A binder for this site on the DUF222 domain-containing protein from Mycobacterium sp. URHB0044 faced a problem of mixed chemistry. The target's helices displayed small nonpolar side chains among arginines and glutamates. Covering the former is generally favorable, but stripping water from their charged neighbors is costly unless new partners take its place.

The target sequence was: MFDGSECELIEVMGEATRDESTATAQRLLAVGRLYARRAVELAQWNTWRTDVTAEVAAEVSAAQNVSHARAVGQINYGRTLCERLPMVATVFLRGTIDFRMVSTIIA

The starting binder, a nanobody, was: QVQLQESGGGLVQAGGSLRLSCAASGQTSSISAMGWFRQAPGKEREFVALIYWNDGDTYYADSVQGRFTISRDNAETTVYLQMNSLKPEDTAVYYCAAVDFGLRDGGRPSFYWGQGTQVTVSS

This is the structural model for those sequences.
């Protein structure tokens, strides 16, 4: 329960917004790292014919209870942040930009 | 094309340490990560350690976690594997690998391999 002034409510909203952005960044970066780990693991078994994206999408879909299409979307964002846009990933993790802005930068 | 040159292998007693090095040359700008795999006689190739080139994050096989440390040279495209508390089961040919994850074409990762360096751990 909030018992503070209107200034305290505004501060709570700001903090919660940053936390939401940080959590989204952590989720997408974890997905990107999972892709990289599965790609490396498949190399040790000479299973180069296996579709790494399909394998990771199944794991993401199960872990987050999301559709396959949404899982693939997260993989694309996570890989882009991890592999090509590390500075954007750093800012995203700080919570100072939100997912909408990140998706616009990637698009 | 990426060329990899490994060094640092040898013979060491159980409990000892070795440091492997791998220098990459050629078109290294596409490299997403570098790392090490190993293959013991009669066994399949096994992942050992990986370091992500852009942020330095690391990933280890469970069998070496806490004993091996992968690192990189800030100025060169070179990775190192510090191997401590070595056991006879660590005996293998160690291969350096460089990885291009293939993001832009949605394709399969591409691996580049060194020639390997022998590590032998005697009991």
């Amino acid at each position: 329960m909030f018992d503070g002034s209107e200034c305290e409510l505004i501060e709570v909203m700001g903090e919660a917004t940053r936390d939401e952005s940080t959590a989204t960044a952590q989720r997408l970066l974890a997905v990107g790292r999972l892709y990289a780990r599965r790609a490396v693991e498949l190399a040790q078994w000479n299973t180069w014919r296996t579709d790494v994206t399909a394998e990771v999408a199944a794991e993401v879909s199960a872990a987050q209870n999301v559709s396959h299409a949404r899982a693939v979307g997260q993989i694309n964002y996570g890989r882009t942040l991890c592999e090509r846009l590390p500075m954007v990933a750093t800012v995203f993790l700080r919570g100072t930009i939100d997912f909408r802005m990140v998706s616009t930068i990637i698009a | 094309q990426v060329q990899l040159q490994e060094s640092g292998g040898g013979l060491v007693q159980a409990g000892g340490s070795l440091r492997l090095s791998c220098a990459a040359s050629g078109q290294t700008s596409s490299i997403s990560a570098m790392g090490w795999f190993r293959q013991a006689p009669g066994k399949e190739r096994e992942f050992v350690a990986l370091i992500y080139w852009n942020d330095g994050d690391t990933y280890y096989a469970d069998s070496v976690q806490g004993r091996f440390t992968i690192s990189r040279d800030n100025a060169e495209t070179t990775v190192y594997l510090q191997m401590n508390s070595l056991k006879p089961e660590d005996t293998a040919v160690y291969y350096c690998a460089a990885v291009d994850f293939g993001l832009r074409d949605g394709g399969r990762p591409s691996f580049y391999w060194g020639q390997g360096t022998q590590v032998t751990v005697s009991s």

Residues are numbered sequentially along each chain, not by an antibody scheme. All structures and changes in binding were computed, and none was measured.

In round 1, the D57L+G107Y+F111L mutant was predicted to bind far less avidly than the starting design. Binder D57 had formed a salt bridge with target R33, G107 had grazed target Y35, and F111 had covered target V40 and A43. The mutant could not be placed reliably. Lost charge, added bulk and a missing ring were all plausible causes.

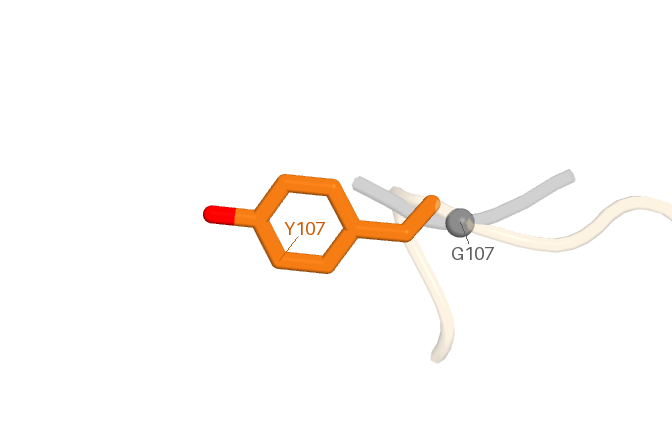
G107Y is overlaid on the earlier pose, with the old side chain gray and the new one orange, while target residues, blue in other close-ups, lie too far away to be drawn. In every panel, a dashed line is a polar contact in that particular model; the text goes by what most predictions agree on, which may be fewer bonds.

Predicted binding after Y52L+P109I, in round 2, was reduced. Binder Y52 had rested against target R33 and A36, and P109 against target A39 and V52. Both replacements were nonpolar, which suggested that shape mattered as well as hydrophobicity, although no dependable structure showed how.

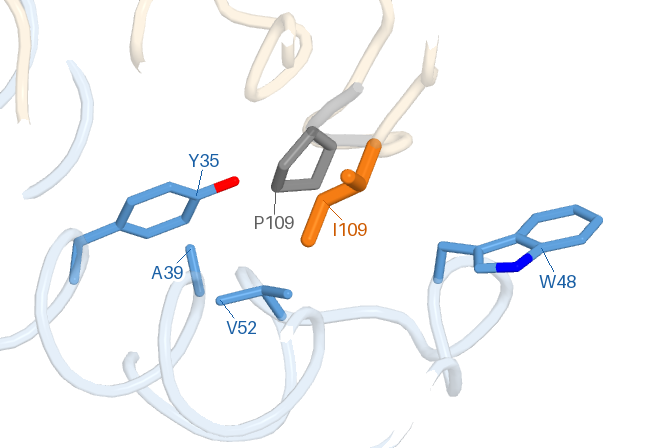
P109I is shown with target Y35, A39, W48 and V52.

In round 3, P109I alone was likely to be highly detrimental to binding, and it left the binder's position uncertain. Proline restricts the backbone and offers a compact ring, so isoleucine may have loosened the CDR3 loop or fitted poorly against target A39 and V52. The contacts did not explain why the loss had been milder alongside Y52L.

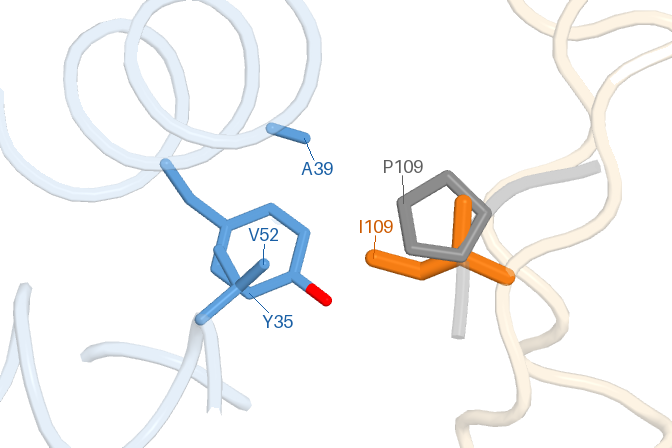
P109I is shown with target Y35, A39 and V52.

Round 4 brought Y59R+R108L, and the computed affinity was greatly lowered. Binder Y59 had lain against target R37 and hydrogen-bonded to target E41, while R108 had bonded to the backbone of target T50. No trustworthy complex emerged, but the new arginine may have been repelled by target R37, and a leucine side chain could not donate a hydrogen bond.

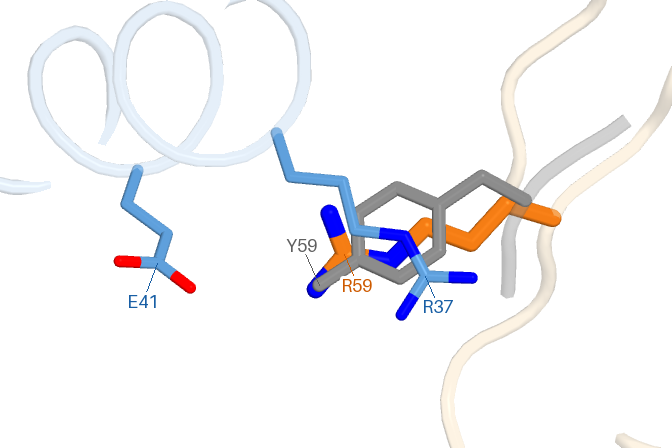
Y59R is shown with target R37 and E41.

In round 5, the L103I+R108N variant's modelled engagement remained about steady, so it was not carried forward. Binder I103 still met target R79 and R84, exchanging T80 for E83, whereas N108 lost the bond to target T50. Binder G107 gained a backbone hydrogen bond to target R79, and N54 switched its bond from the backbone of target E83 to that of C82. The bond from binder R108 thus seemed dispensable, or at least replaceable.

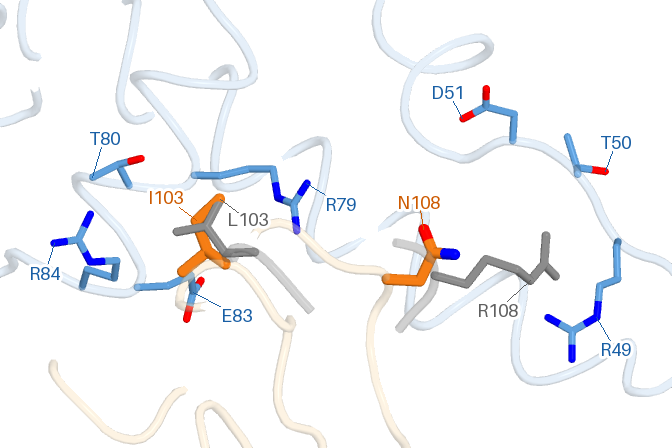
L103I+R108N is shown with target R49, T50, D51, R79, T80, E83 and R84.

With Y52L+N54G+P109I in round 6, predicted binding weakened sharply, and no reliable arrangement was found. Beyond the changes of round 2, this removed binder N54's hydrogen bond to the backbone of target E83 and its contact with target P86. Glycine may also have loosened CDR2, although P109I had been very damaging by itself.

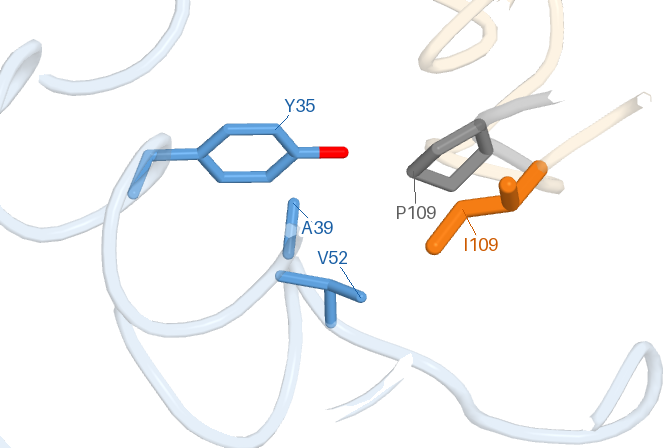
P109I is shown beside target Y35, A39 and V52.

The Y59F+P109E mutant of round 7 was expected to bind much less avidly than the best design so far, still the starting sequence. Phenylalanine lacked the hydroxyl that had bonded to target E41, and glutamate brought a charge to a position facing target A39 and V52. Burying that charge would probably be costly, but the new geometry was too uncertain to tell.

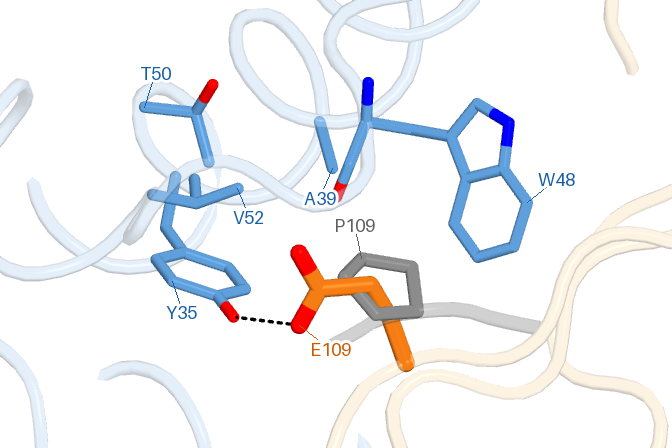
P109E is shown with target Y35, A39, W48, T50 and V52.

Modelled binding after Y52V+F111L, in round 8, was severely reduced. Aromatic rings that had covered target R33 and A36, and target V40 and A43, gave way to smaller branched side chains. These perhaps fell short of the helix, though no credible complex was available to confirm it.

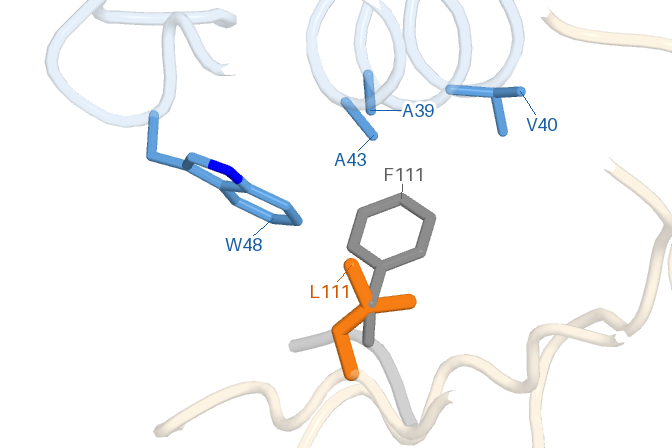
F111L is overlaid on the earlier pose with target A39, V40, A43 and W48.

In round 9, N54F+R108V was predicted to be detrimental to binding, and the binder's placement was unclear. Neither new side chain could keep the hydrogen bonds to the backbone at target E83 and T50. Since round 5 had tolerated the loss of binder R108, the bulky phenylalanine was a suspect, but valine could not be excluded.

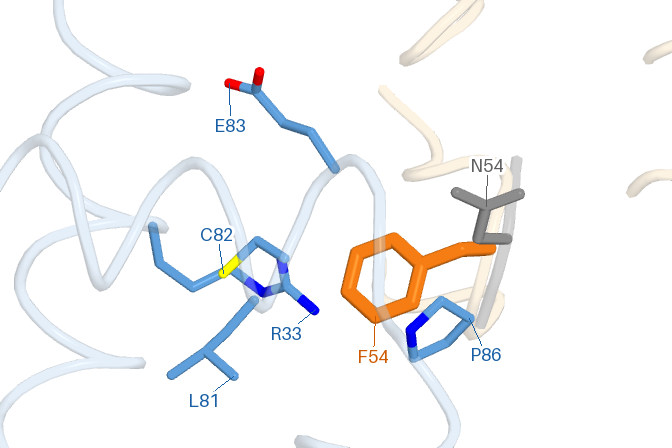
N54F is shown with target R33, L81, C82, E83 and P86.

Round 10 brought A33F+D55S+G106W. The computed affinity was raised, and this became the best design so far. Binder A33 had made no lasting contact, but F33 reached target A36. Binder S55 lay against target P86, giving up the aspartate's salt bridge to target R33, and W106 only brushed target D51 and T53, where glycine had had no steady partner.

The binder also shifted. Its S29 backbone now hydrogen-bonded to target R84, and its S32 bonded to and pressed against target E83. Binder Y52 left target R33, while F101 left target A36 and A39 and settled among R79, T80, E83 and R84. Filling space beside the helix and recruiting CDR1 plausibly outweighed the lost salt bridge, but no single mutation could be credited.

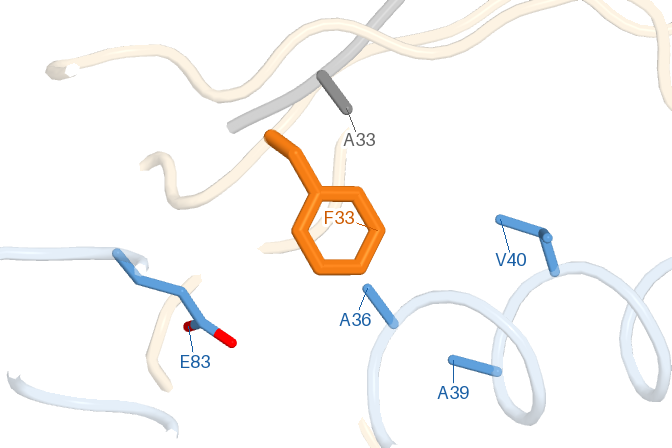
A33F is shown with target A36, A39, V40 and E83.

In round 11, the L50I+F101M variant's predicted engagement faded markedly against this new design. Binder L50 had scarcely reached target V40, whereas F101 had spanned target R79, T80, E83 and R84, with a backbone hydrogen bond to R79. Flexible methionine may have been a poor substitute for a flat ring, but the complex was unresolved and L50I could have contributed.

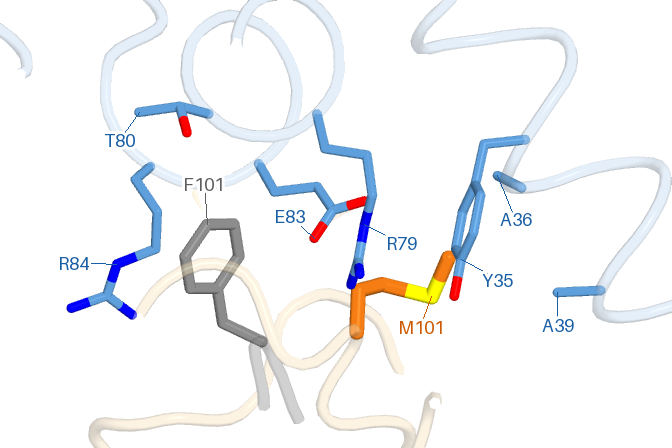
F101M is overlaid on the earlier pose with target residues including R79, T80, E83 and R84.

With L50W+S55N+F111I in round 12, computed binding weakened greatly, leaving no dependable structure. Binder L50 had been near target V40, S55 against target P86, and F111 across target A39, V40 and A43. Crowding by tryptophan and loss of the ring at 111 were both reasonable explanations, and the effect of S55N could not be separated.

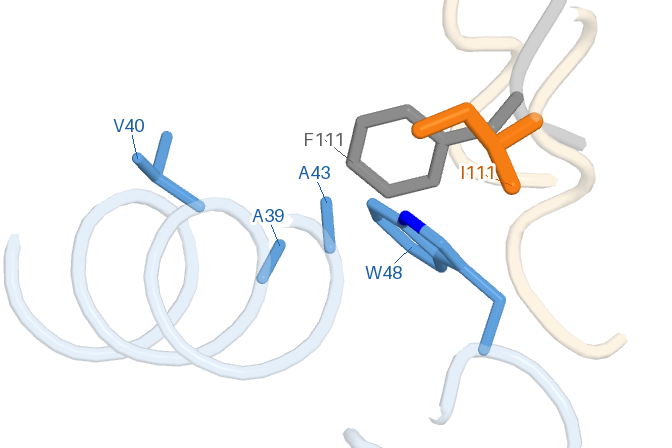
F111I is shown with target A39, V40, A43 and W48.

The N54V+G102S mutant of round 13 was predicted to bind more avidly, and both mutations were kept. Binder V54 retained contact with target P86 but lost the asparagine's bond to the backbone of target E83. Position 102 made no steady contact before or after, and binder E44 lost contact with target W45. No new contact explained the gain. Valine may have suited the nonpolar proline, or serine may have steadied CDR3.

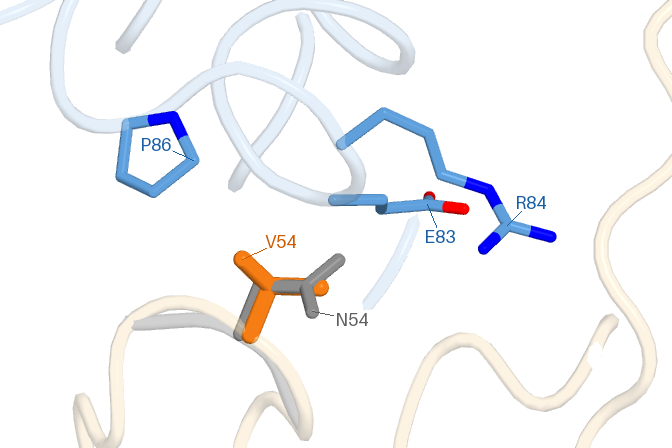
N54V is shown with target E83, R84 and P86.

Expected binding after Y52K, in round 14, was drastically reduced. The binder's tyrosine had lain against target A36, C82 and E83. Lysine might in principle have paired with that glutamate, but no convincing complex was obtained. The ring's broad surface probably mattered more, and nearby target R33 may have opposed a positive charge.

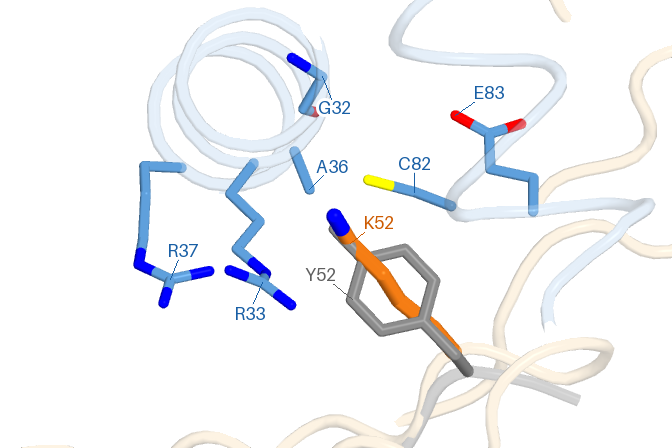
Y52K is overlaid on the earlier pose with target G32, R33, A36, R37, C82 and E83.

In round 15, F111W was predicted to be strongly detrimental to binding. Binder F111 had fitted against target A39 and A43, and the mutant could not be positioned with any certainty. Because alanines let a ring approach the helix closely, the larger indole may have had no room. Aromatic character alone seemed insufficient.

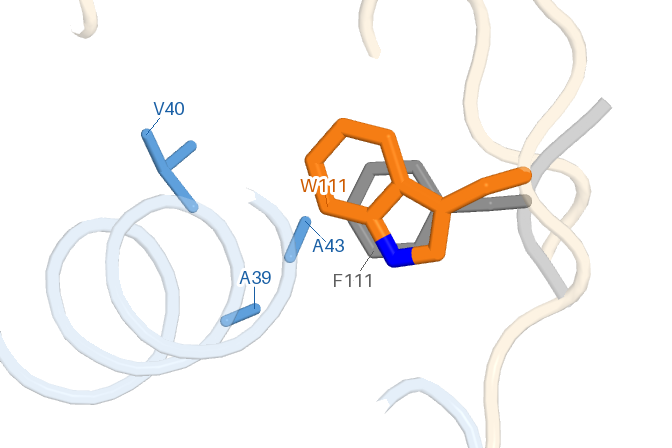
F111W is shown with target A39, V40 and A43.

Round 16 brought D100P+L103S+F111W, and the modelled affinity was lowered steeply. Binder positions 100 and 103 had no steady contacts before or after. W111 left target A39 and A43 for target W48, lying against it and bonding to its backbone. As the binder moved, its F37 and R45 also met target W48, and its F33 reached target A39. However, binder F37 lost target V40 and A43, and S32 no longer pressed against target E83. The new contacts apparently did not repay those lost on the helices, and proline may also have distorted CDR3.

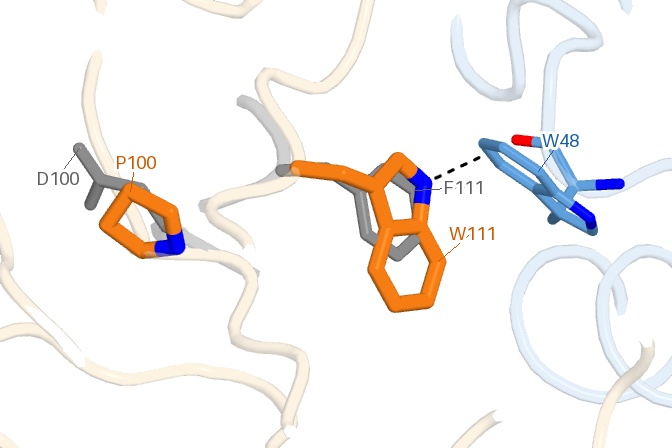
F111W and D100P are shown with target W48, with the old binder overlaid on the new pose.

In round 17, the I31L variant's predicted engagement intensified, and it became the best design so far. Binder I31 had only grazed target R84, but L31 hydrogen-bonded to it through the binder's backbone. Binder V54 also gained contact with target R84, while Y52 lost target A36. Moving the side chain's branch point outward may have let CDR1 adopt a better backbone position.

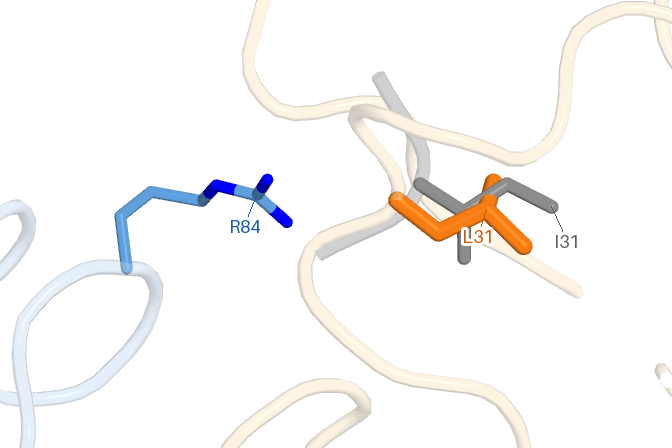
I31L is shown with target R84.

With F101L in round 18, predicted binding weakened severely, and the mutation was discarded. Leucine kept contact with target R79 and E83 but lost T80 and R84. A new backbone hydrogen bond from binder S30 to target R84, and contact between binder V54 and target E83, did not compensate. This patch seemed to need the full breadth of the ring.

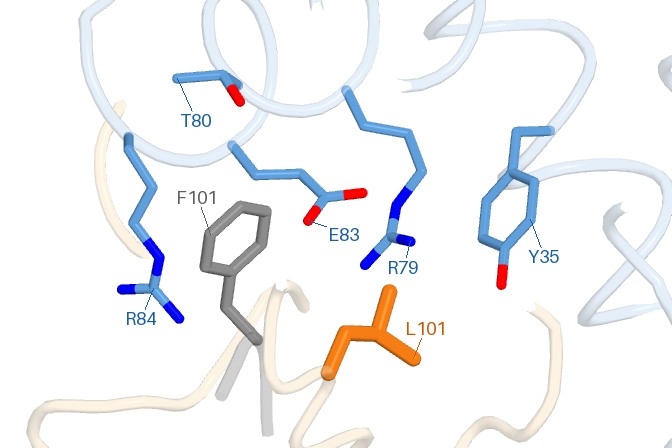
F101L is shown with target Y35, R79, T80, E83 and R84.

The best design overall was that of round 17, carrying I31L+A33F+N54V+D55S+G102S+G106W. It was predicted to bind far better than the start, with a confidently modelled interface.

Its sequence was: QVQLQESGGGLVQAGGSLRLSCAASGQTSSLSFMGWFRQAPGKEREFVALIYWVSGDTYYADSVQGRFTISRDNAETTVYLQMNSLKPEDTAVYYCAAVDFSLRDWGRPSFYWGQGTQVTVSS

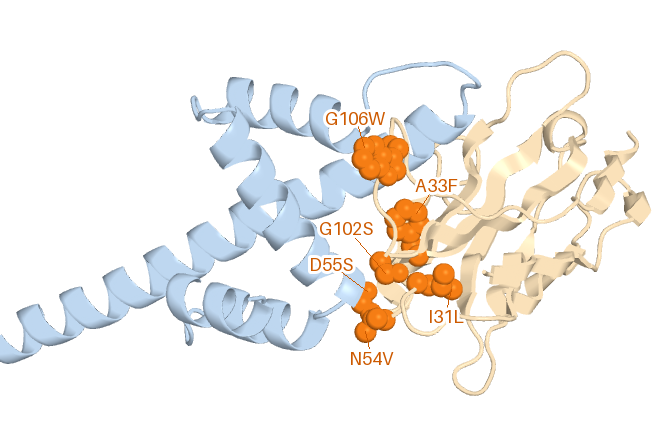
The whole final complex shows the target in pale blue, the binder in pale orange and the side chains that differ from the start as orange spheres.

The predictions favored a binder that laid closely fitting nonpolar rings over target A36, A39, V40 and A43. Binder F33, P109 and F111 served here, together with framework F37, F47 and W113, which were never varied. On the target's stretch from R79 to P86, they favored binder phenylalanine at 101, tyrosine at 52 and leucine at 31, with CDR1 hydrogen-bonding to target E83 and R84. Compact binder V54 and S55 sat against target P86, although these, like F33, were tested only alongside other mutations. Binder D57 retained its salt bridge to target R33, and Y59 its contact with target R37.

The changes to avoid, by the same predictions, were replacing the binder's proline at 109, shrinking the side chain at 101, resizing the one at 111 and placing lysine at 52. Some polar contacts could be given up, whereas the fit of these rings appeared much harder to replace.